Researcher: A tryptophan in a loop is the most distinctive residue of this site, which also includes an arginine-rich helix. The target is a phospholipid scramblase from Anura, the frogs and toads.

The target sequence is: MTSPENKPSLEQPPSYSTIAPYAPPDQYPPVAQHLTTPIKGAIPGSEFLTQINQLSIREKFKVSQGWGRSFDVLTSDGQRIFQAEQNAHCCGPLFDVNIRDNSGNEVMVFMDSCKCSCSREMEVYWPQGHTVGYVTVHWNQMVTHMSVLNSTKQTVLLILGPSFRSAIFGSSCFEVKSTDEQHVVGAIRNENESVTVSFPLDLDVAIKAVLLGASFYLETIIYHQRRNVQRQRRRT

The starting design, a 78-residue minibinder, is: MTEKELIAALIAILEEIDEDIKDEIEDIKDAMAAIRAAGQAGTPAGKAELARLKAEFKGKKEEQRRIFPYYEKLLEMQ

Predicted starting complex, target first:
């Protein structure tokens, strides 16, 4: 009985401030390794996420900058590790978030990938042009039901919680669960000031990024629904 | 009124102006959606009204861009 311990190579190269060439031709054995599988440790800036089990999203300014909304992404000790810009479009994607590190380098993109179906799908890039996973939102007026997918569109986690309509009144909590629904492994908590996502420390870094994307999606939906209620009250 | 109270009041005014602009932006989006839902987007009248609404949307975003530097400056004075 052999143990699979002959692959401890985690530090690796390279400076990925540029696009990772998805085909450096002399490097890839083209066999059972799928090019669509995320390459652990090859994602630029991903190494510190191996040490993180919680992230918080906090809107930076109440007044709009004229193109959208700005956020800080914080660790559990309150240090900012990312800045986020949510772009506003008149006629473009409904959800578009760009994530930068503290040096201003673009690291992640969250974008609505399907516009005309009964379920919505958000695509997570790290970096732009390289998909690391997806979030699928299943329509249900009674509960929030979302699927977290890896880059090959296999469901790896579920997110379950209150309906979006009830979530706009005060605090809400969305459970991150195993696909058999037997184990809660994390949570997304929406509080008046911020959204906080928690997950296992040893969760795949790509899936931590997808959960951050799901947290931004939930924040956005709840924000817009809350605004719609307030706008209708002002009219009466 | 103290200086701190005055700065806070000015911040609250800018926040309220921005809330009104945000509501107007959503009203513009609703108007555009209504034209599309009525099947009027391809008609000459519909195209003209969509173009007017798009220009109004752009103007509201510019209003937000113009007030933001003053808001940011007031935050720094706190």
């Amino acid at each position: 009985m052999t143990s699979p311990e002959n692959k401890p190579s985690l530090e690796q190269p390279p400076s990925y401030s540029t696009i990772a060439p998805y085909a450096p031709p002399d490097q890839y054995p083209p066999v059972a390794q799928h090019l669509t599988t995320p390459i652990k440790g090859a994602i630029p800036g991903s190494e510190f996420l191996t040490q993180i089990n919680q992230l918080s999203i906090r809107e930076k300014f109440k007044v709009s900058q004229g193109w959208g909304r700005s956020f800080d992404v914080l660790t559990s000790d309150g240090q900012r590790i990312f800045q986020a810009e949510q772009n506003a479009h008149c006629c473009g994607p409904l959800f578009d978030v760009n994530i930068r590190d503290n040096s201003g380098n673009e690291v992640m993109v969250f974008m609505d990938s399907c516009k005309c179906s009964c379920s919505r799908e958000m695509e997570v890039y790290w970096p732009q042009g390289h998909t690391v996973g997806y979030v699928t939102v299943h329509w249900n007026q009674m509960v929030t039901h979302m699927s977290v997918l890896n880059s090959t569109k296999q469901t790896v986690l579920l997110i379950l919680g209150p309906s979006f309509r009830s979530a706009i009144f005060g605090s809400s909590c969305f459970e991150v669960k195993s696909t058999d629904e037997q184990h809660v492994v994390g949570a997304i908590r929406n509080e008046n000031e911020s959204v906080t996502v928690s997950f296992p420390l040893d969760l795949d870094v790509a899936i931590k990024a997808v959960l951050l994307g799901a947290s931004f999606y939930l924040e956005t939906i709840i924000y817009h629904q809350r605004r719609n209620v307030q706008r209708q009250r002002r009219r009466t | 009124m103290t200086e701190k109270e005055l700065i806070a009041a000015l911040i609250a005014i800018l926040e309220e102006i921005d809330e009104d602009i945000k509501d107007e932006i959503e009203d513009i989006k609703d108007a555009m959606a209504a034209i599309r839902a009525a099947g009027q987007a391809g008609t000459p009248a519909g195209k003209a009204e969509l173009a007017r609404l798009k220009a109004e949307f752009k103007g509201k975003k510019e209003e937000q861009r113009r007030i933001f530097p003053y808001y940011e400056k007031l935050l720094e004075m706190q």

Modeller: Every structure here, and every rise or fall in binding, comes from computation and has not been checked by measurement.

Researcher: Binder Asp30, in the first helix, forms a salt bridge with target Arg231. Is the binder improved by D30N?

Modeller: It appears not; predicted binding worsens. Asn30 only grazes Arg231, and binder Glu19 loses a backbone hydrogen bond to target Arg227 and a salt bridge to target Arg234. The short, neutral amide probably cannot hold the arginine.

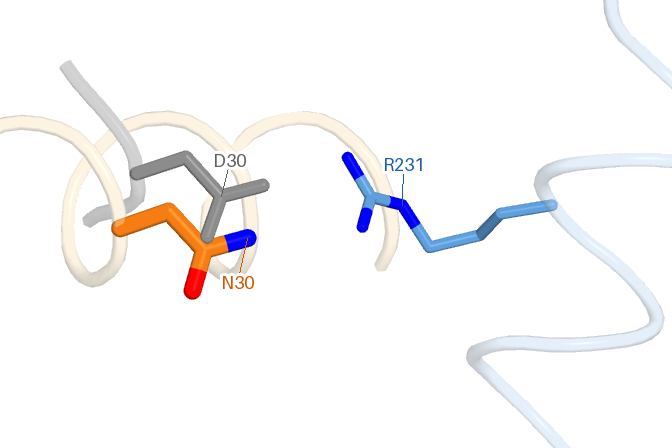
D30N beside target Arg231, with the old side chain gray, the new one orange and the target blue. Only one of the repeated predictions is pictured each time, with dashes for its possible hydrogen bonds; the description keeps to bonds found in a majority of the models.

Researcher: Binder Phe68, in the second helix, rests against target Phe61, Val63 and Gln65. Is the F68Y mutant expected to keep, gain or lose binding?

Modeller: It is expected to lose binding. Tyr68 still meets Phe61 and Gln65 and hydrogen bonds to the latter, but leaves Val63. Binder Asp20 gains a salt bridge to target Arg234. The new polar contacts apparently do not repay the lost hydrophobic one.

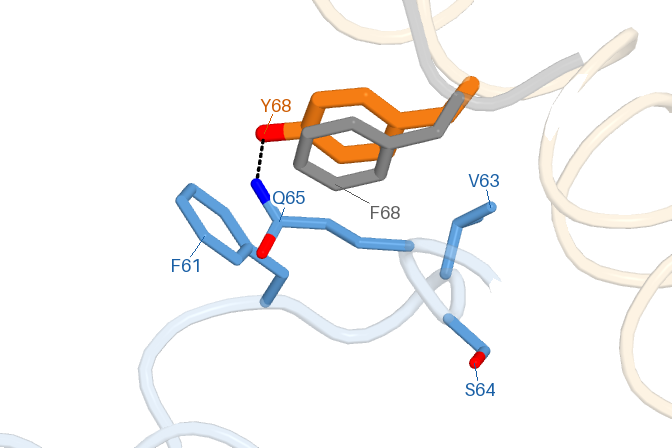
F68Y with target Phe61, Val63, Ser64 and Gln65.

Researcher: Further along that helix, Leu75 touches target Phe61. Is L75F better, worse or the same as the current lead, still the starting design?

Modeller: Worse, by prediction. Phe75 touches the same residue, so the contacts do not explain the drop.

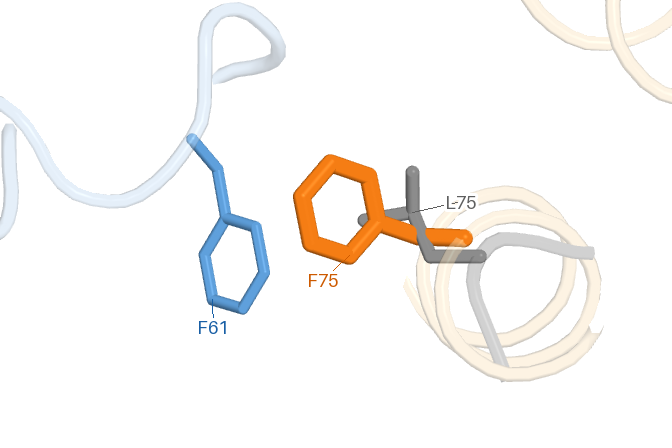
L75F beside target Phe61.

Researcher: Back to binder Asp30 and its salt bridge with target Arg231. Would one anticipate weaker binding from D30Q?

Modeller: No, comparable binding is anticipated, and the current lead stays. Gln30 hydrogen bonds to Arg231. Being longer than asparagine, it probably reaches the arginine more easily, which suggests that a polar link matters more here than the charge itself.

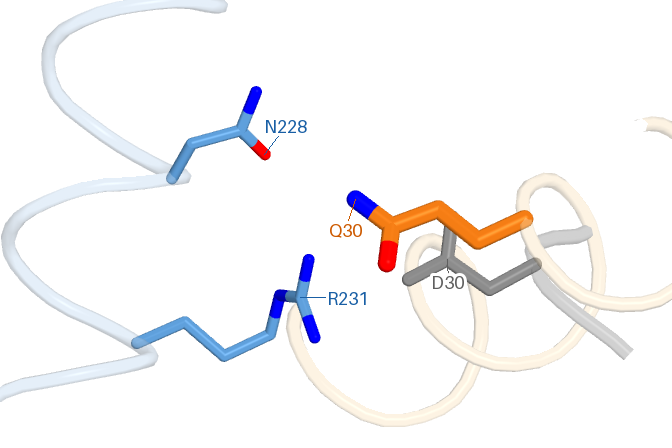
D30Q with target Asn228 and Arg231.

Researcher: Binder Tyr71, in the second helix, lies against target Phe61 and Val63. Gain, loss or no change from Y71M?

Modeller: A predicted loss. Met71 keeps only Val63, and binder Leu75 also comes away from target Phe61. A flexible chain seems a poor substitute for a broad ring on this hydrophobic patch.

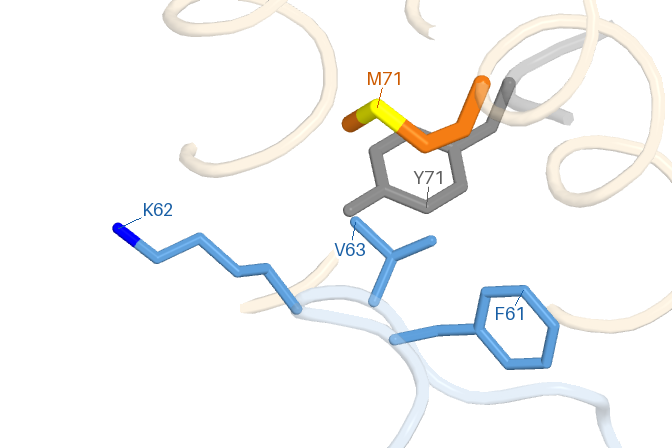
Y71M with target Phe61, Lys62 and Val63.

Researcher: Is the binder improved by F68L, which replaces the ring touching target Phe61, Val63 and Gln65?

Modeller: It appears not; modelled binding worsens greatly. Leu68 reaches only Gln65. Binder Asp18 gains a hydrogen bond to target Ser64, but binder Glu19 and Lys61 lose target Arg234 and Gly66, respectively. Leucine is hydrophobic, yet probably too small to span the patch.

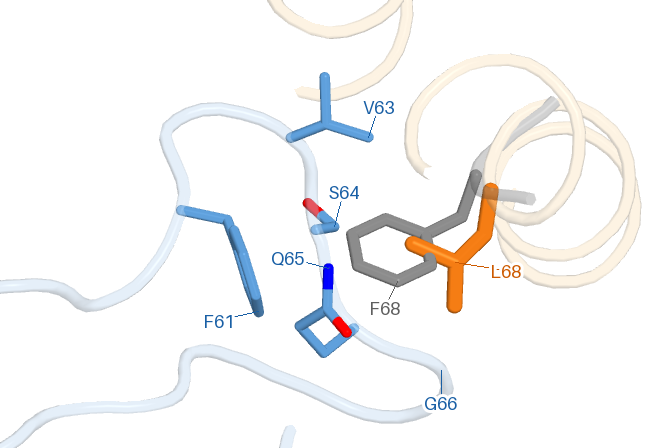
F68L with target Phe61 and Val63 through Gly66.

Researcher: Binder Lys61, in the second helix, sits against target Gly66. Should K61I keep, gain or lose binding?

Modeller: It is predicted to keep it, so the current lead is unchanged. Ile61 also meets Gly66, suggesting that this contact needs a hydrocarbon surface more than a positive charge.

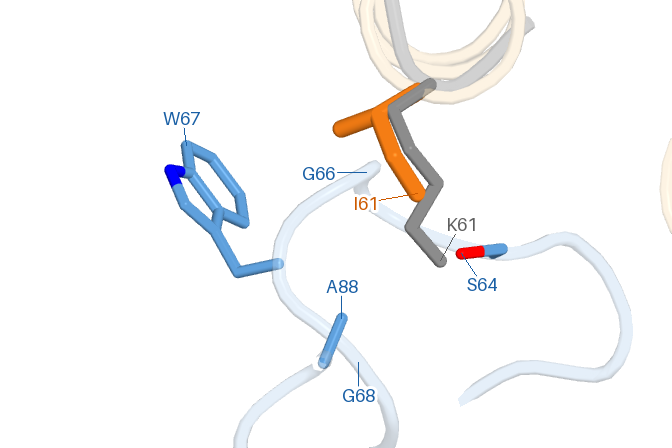
K61I with target Ser64, Gly66, Trp67, Gly68 and Ala88.

Researcher: Binder Lys29, in the first helix, only brushes target His89. Is K29Q better, worse or the same?

Modeller: Better in the predictions, and it becomes the current lead. Gln29 itself makes only glancing contact with target Trp67, His89 and Cys90. However, binder Lys22, Ile25 and Glu26 now all settle against Trp67, although binder Glu19 loses its backbone hydrogen bond to target Arg227 and its salt bridge to target Arg234. The benefit looks indirect: glutamine may let the first helix close against the tryptophan's large ring.

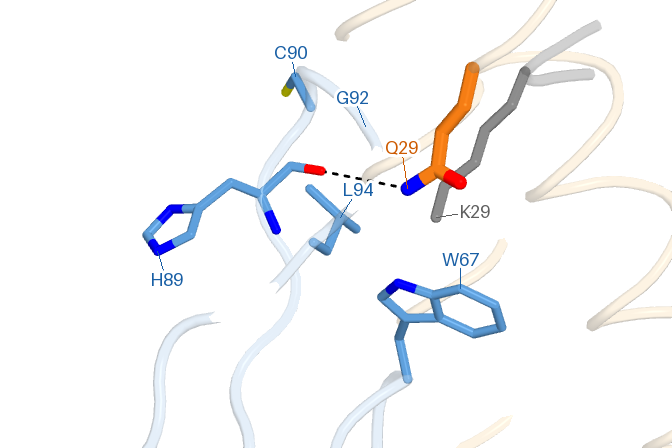
K29Q with target Trp67, His89, Cys90, Gly92 and Leu94.

Researcher: Given how lightly binder Gln29 touches target Trp67, His89 and Cys90, would one anticipate Q29V to bind less well than the current lead?

Modeller: Yes, weaker binding is anticipated. Val29 makes no lasting contact, and binder Lys22, Ile25 and Glu26 all leave Trp67. Binder Lys61 picks up the tryptophan, and new hydrogen bonds reach target Gly66 and Ser64, but these apparently cannot replace the first helix's packing.

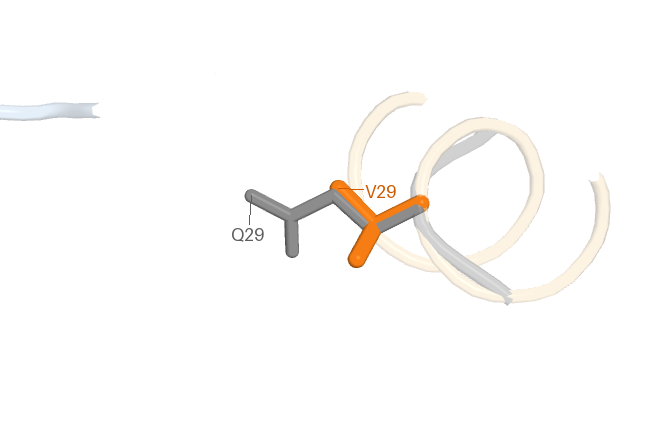
Q29V, with the old binder laid onto the new pose and no target residue near enough to draw.

Researcher: Gain, loss or no change from Q29L, at that same lightly touching glutamine?

Modeller: A large predicted loss. Leu29 just skims target His89. Binder Glu26 loses a salt bridge to target Arg227, binder Ile67 leaves target Val63, and binder Tyr71 loses a hydrogen bond to the backbone of target Lys62. Binder Glu19 gains a backbone hydrogen bond to Arg227, and binder Lys61 meets target Trp67. Both hydrophobic replacements seem to shift how the binder sits, though in different ways.

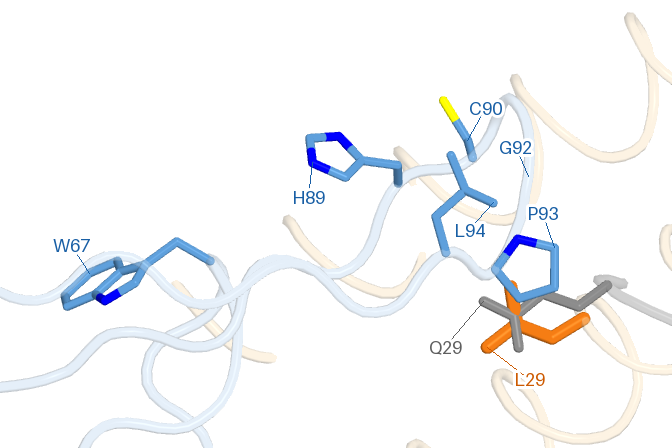
Q29L with target Trp67, His89, Cys90 and Gly92 through Leu94.

Researcher: In the current lead's first helix, Lys22 lies along target Trp67 and Arg227, and hydrogen bonds to target Tyr223 and the backbone of target Lys62. Is the binder improved by K22L?

Modeller: It appears not; computed binding worsens. Leu22 retains only Arg227, binder Ile25 and Glu26 lose Trp67, and binder Glu19 switches its salt bridge from target Arg227 to Arg234. Lysine probably does two jobs, packing with its long stem and donating hydrogen bonds with its tip, and leucine has no such tip.

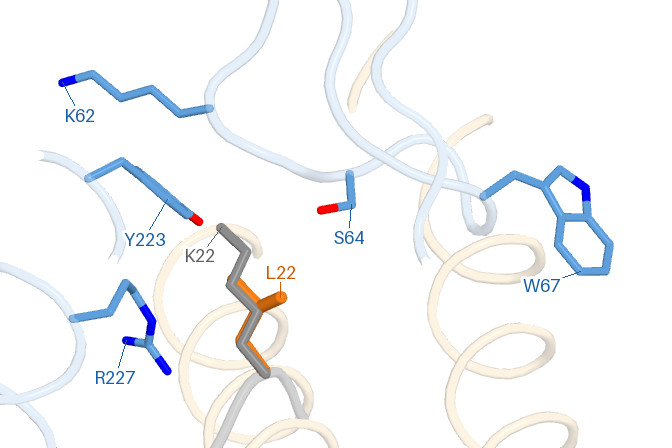
K22L with target Lys62, Ser64, Trp67, Tyr223 and Arg227.

Researcher: Binder Phe68 still covers target Phe61, Val63 and Gln65. Is the F68T mutant likely to keep, gain or lose binding?

Modeller: It is predicted to lose a great deal. Thr68 touches only Gln65, and binder Lys22, Ile25 and Glu26 release target Trp67. A few contacts form elsewhere, including binder Lys61 with that tryptophan. As with leucine, a smaller side chain probably leaves the hydrophobic patch poorly covered.

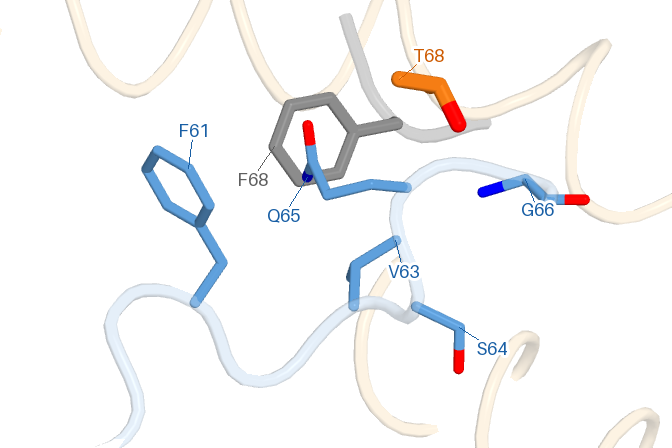
F68T with target Phe61 and Val63 through Gly66.

Researcher: Binder Glu63, in the second helix, has no stable contact with the target. Is E63Q better, worse or the same?

Modeller: Better, as modelled, so it joins K29Q in the current lead. Gln63 has no stable contact either, and binder Lys54 loses its touch on target Cys90. The contacts do not account for this gain.

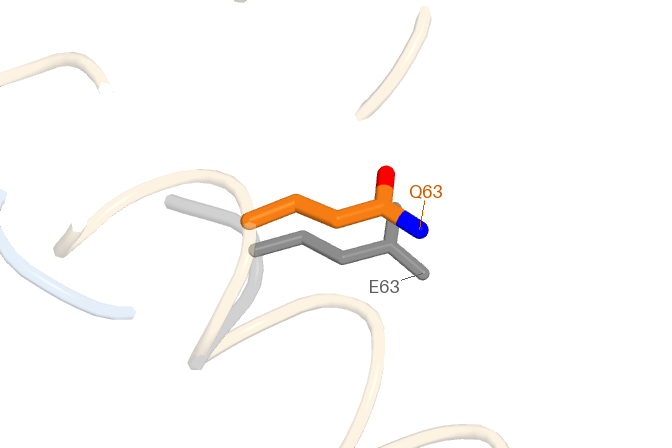
E63Q, with no target residue near enough to draw.

Researcher: Binder Lys22 still hydrogen bonds to the backbone of target Lys62 and leans on target Trp67 and Arg227, close to the arginine's like charge. Would one anticipate weaker binding from K22E?

Modeller: Yes, far weaker binding is anticipated. Glu22 hardly reaches target Ser64, Tyr223 and Arg227. Among other shifts, binder Ile25 and Glu26 lose Trp67, and binder Glu19 trades its salt bridge to Arg227 for a backbone hydrogen bond. Lysine's hydrogen bonding and packing seem to outweigh any repulsion, and a carboxylate cannot donate that bond.

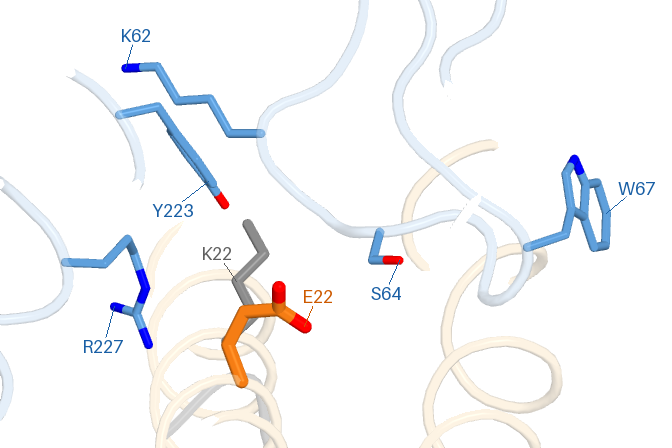
K22E with target Lys62, Ser64, Trp67, Tyr223 and Arg227.

Researcher: Binder Glu26, in the first helix, lies against target Trp67, Arg227 and Arg231, forming salt bridges with both arginines. Gain, loss or no change from E26K?

Modeller: A large computed loss. Lys26 still touches Arg231, but both salt bridges go. It also leaves Trp67, as do binder Lys22, Ile25 and Phe57, and scattered new contacts do not compensate. A positive charge between two arginines is probably repelled, unsettling the neighbouring packing.

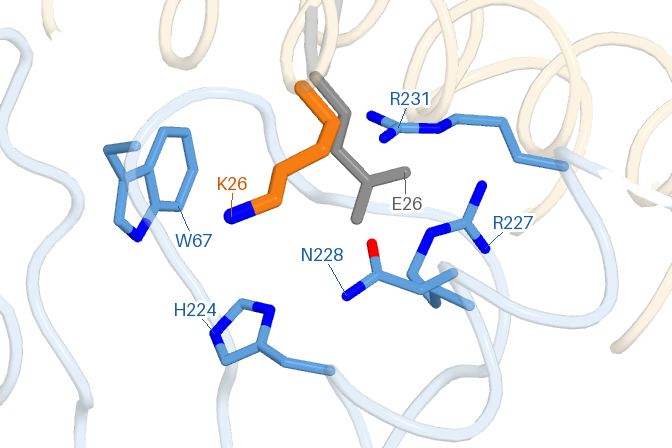
E26K with target Trp67, His224, Arg227, Asn228 and Arg231.

Researcher: Which design is best overall?

Modeller: The one carrying K29Q and E63Q. It is predicted to bind far better than the start, and its interface is modelled with confidence.

Its sequence is: MTEKELIAALIAILEEIDEDIKDEIEDIQDAMAAIRAAGQAGTPAGKAELARLKAEFKGKKEQQRRIFPYYEKLLEMQ

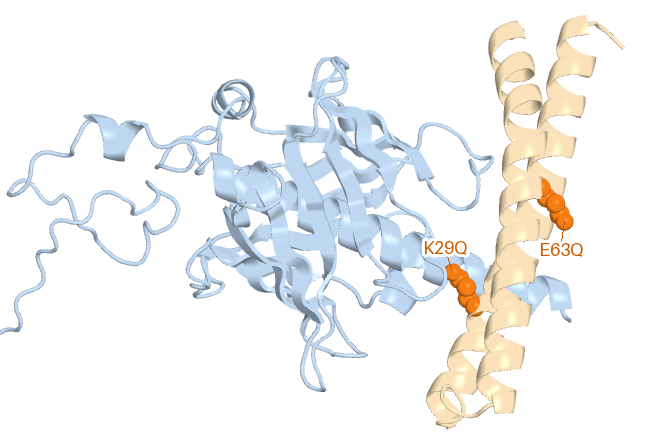
The final complex, with the target pale blue, the binder pale orange and the K29Q and E63Q side chains as orange spheres.

Researcher: What does this target want from a binder?

Modeller: The predictions favor an acidic face on the first helix, with binder Glu19, Asp23, Glu26, Asp27 and Asp30 meeting target Arg227, Arg231, Arg234 and Arg235. Only positions 26 and 30 are probed: lysine at 26 is very costly, while 30 accepts glutamine but not asparagine.

They also favor enclosing target Trp67 with binder Lys22, Ile25, Glu26 and Phe57. Glutamine at binder position 29 seems to encourage this, whereas valine or leucine there, and leucine or glutamate at 22, are best avoided.

On the second helix, they favor binder Phe68, Tyr71 and Leu75 over the patch formed by target Phe61 and Val63. Above all, avoid shrinking Phe68; tyrosine at 68, methionine at 71 and phenylalanine at 75 also lower predicted binding. Binder position 61 takes lysine or isoleucine, and 63 does better with glutamine than glutamate, for reasons the contacts leave open.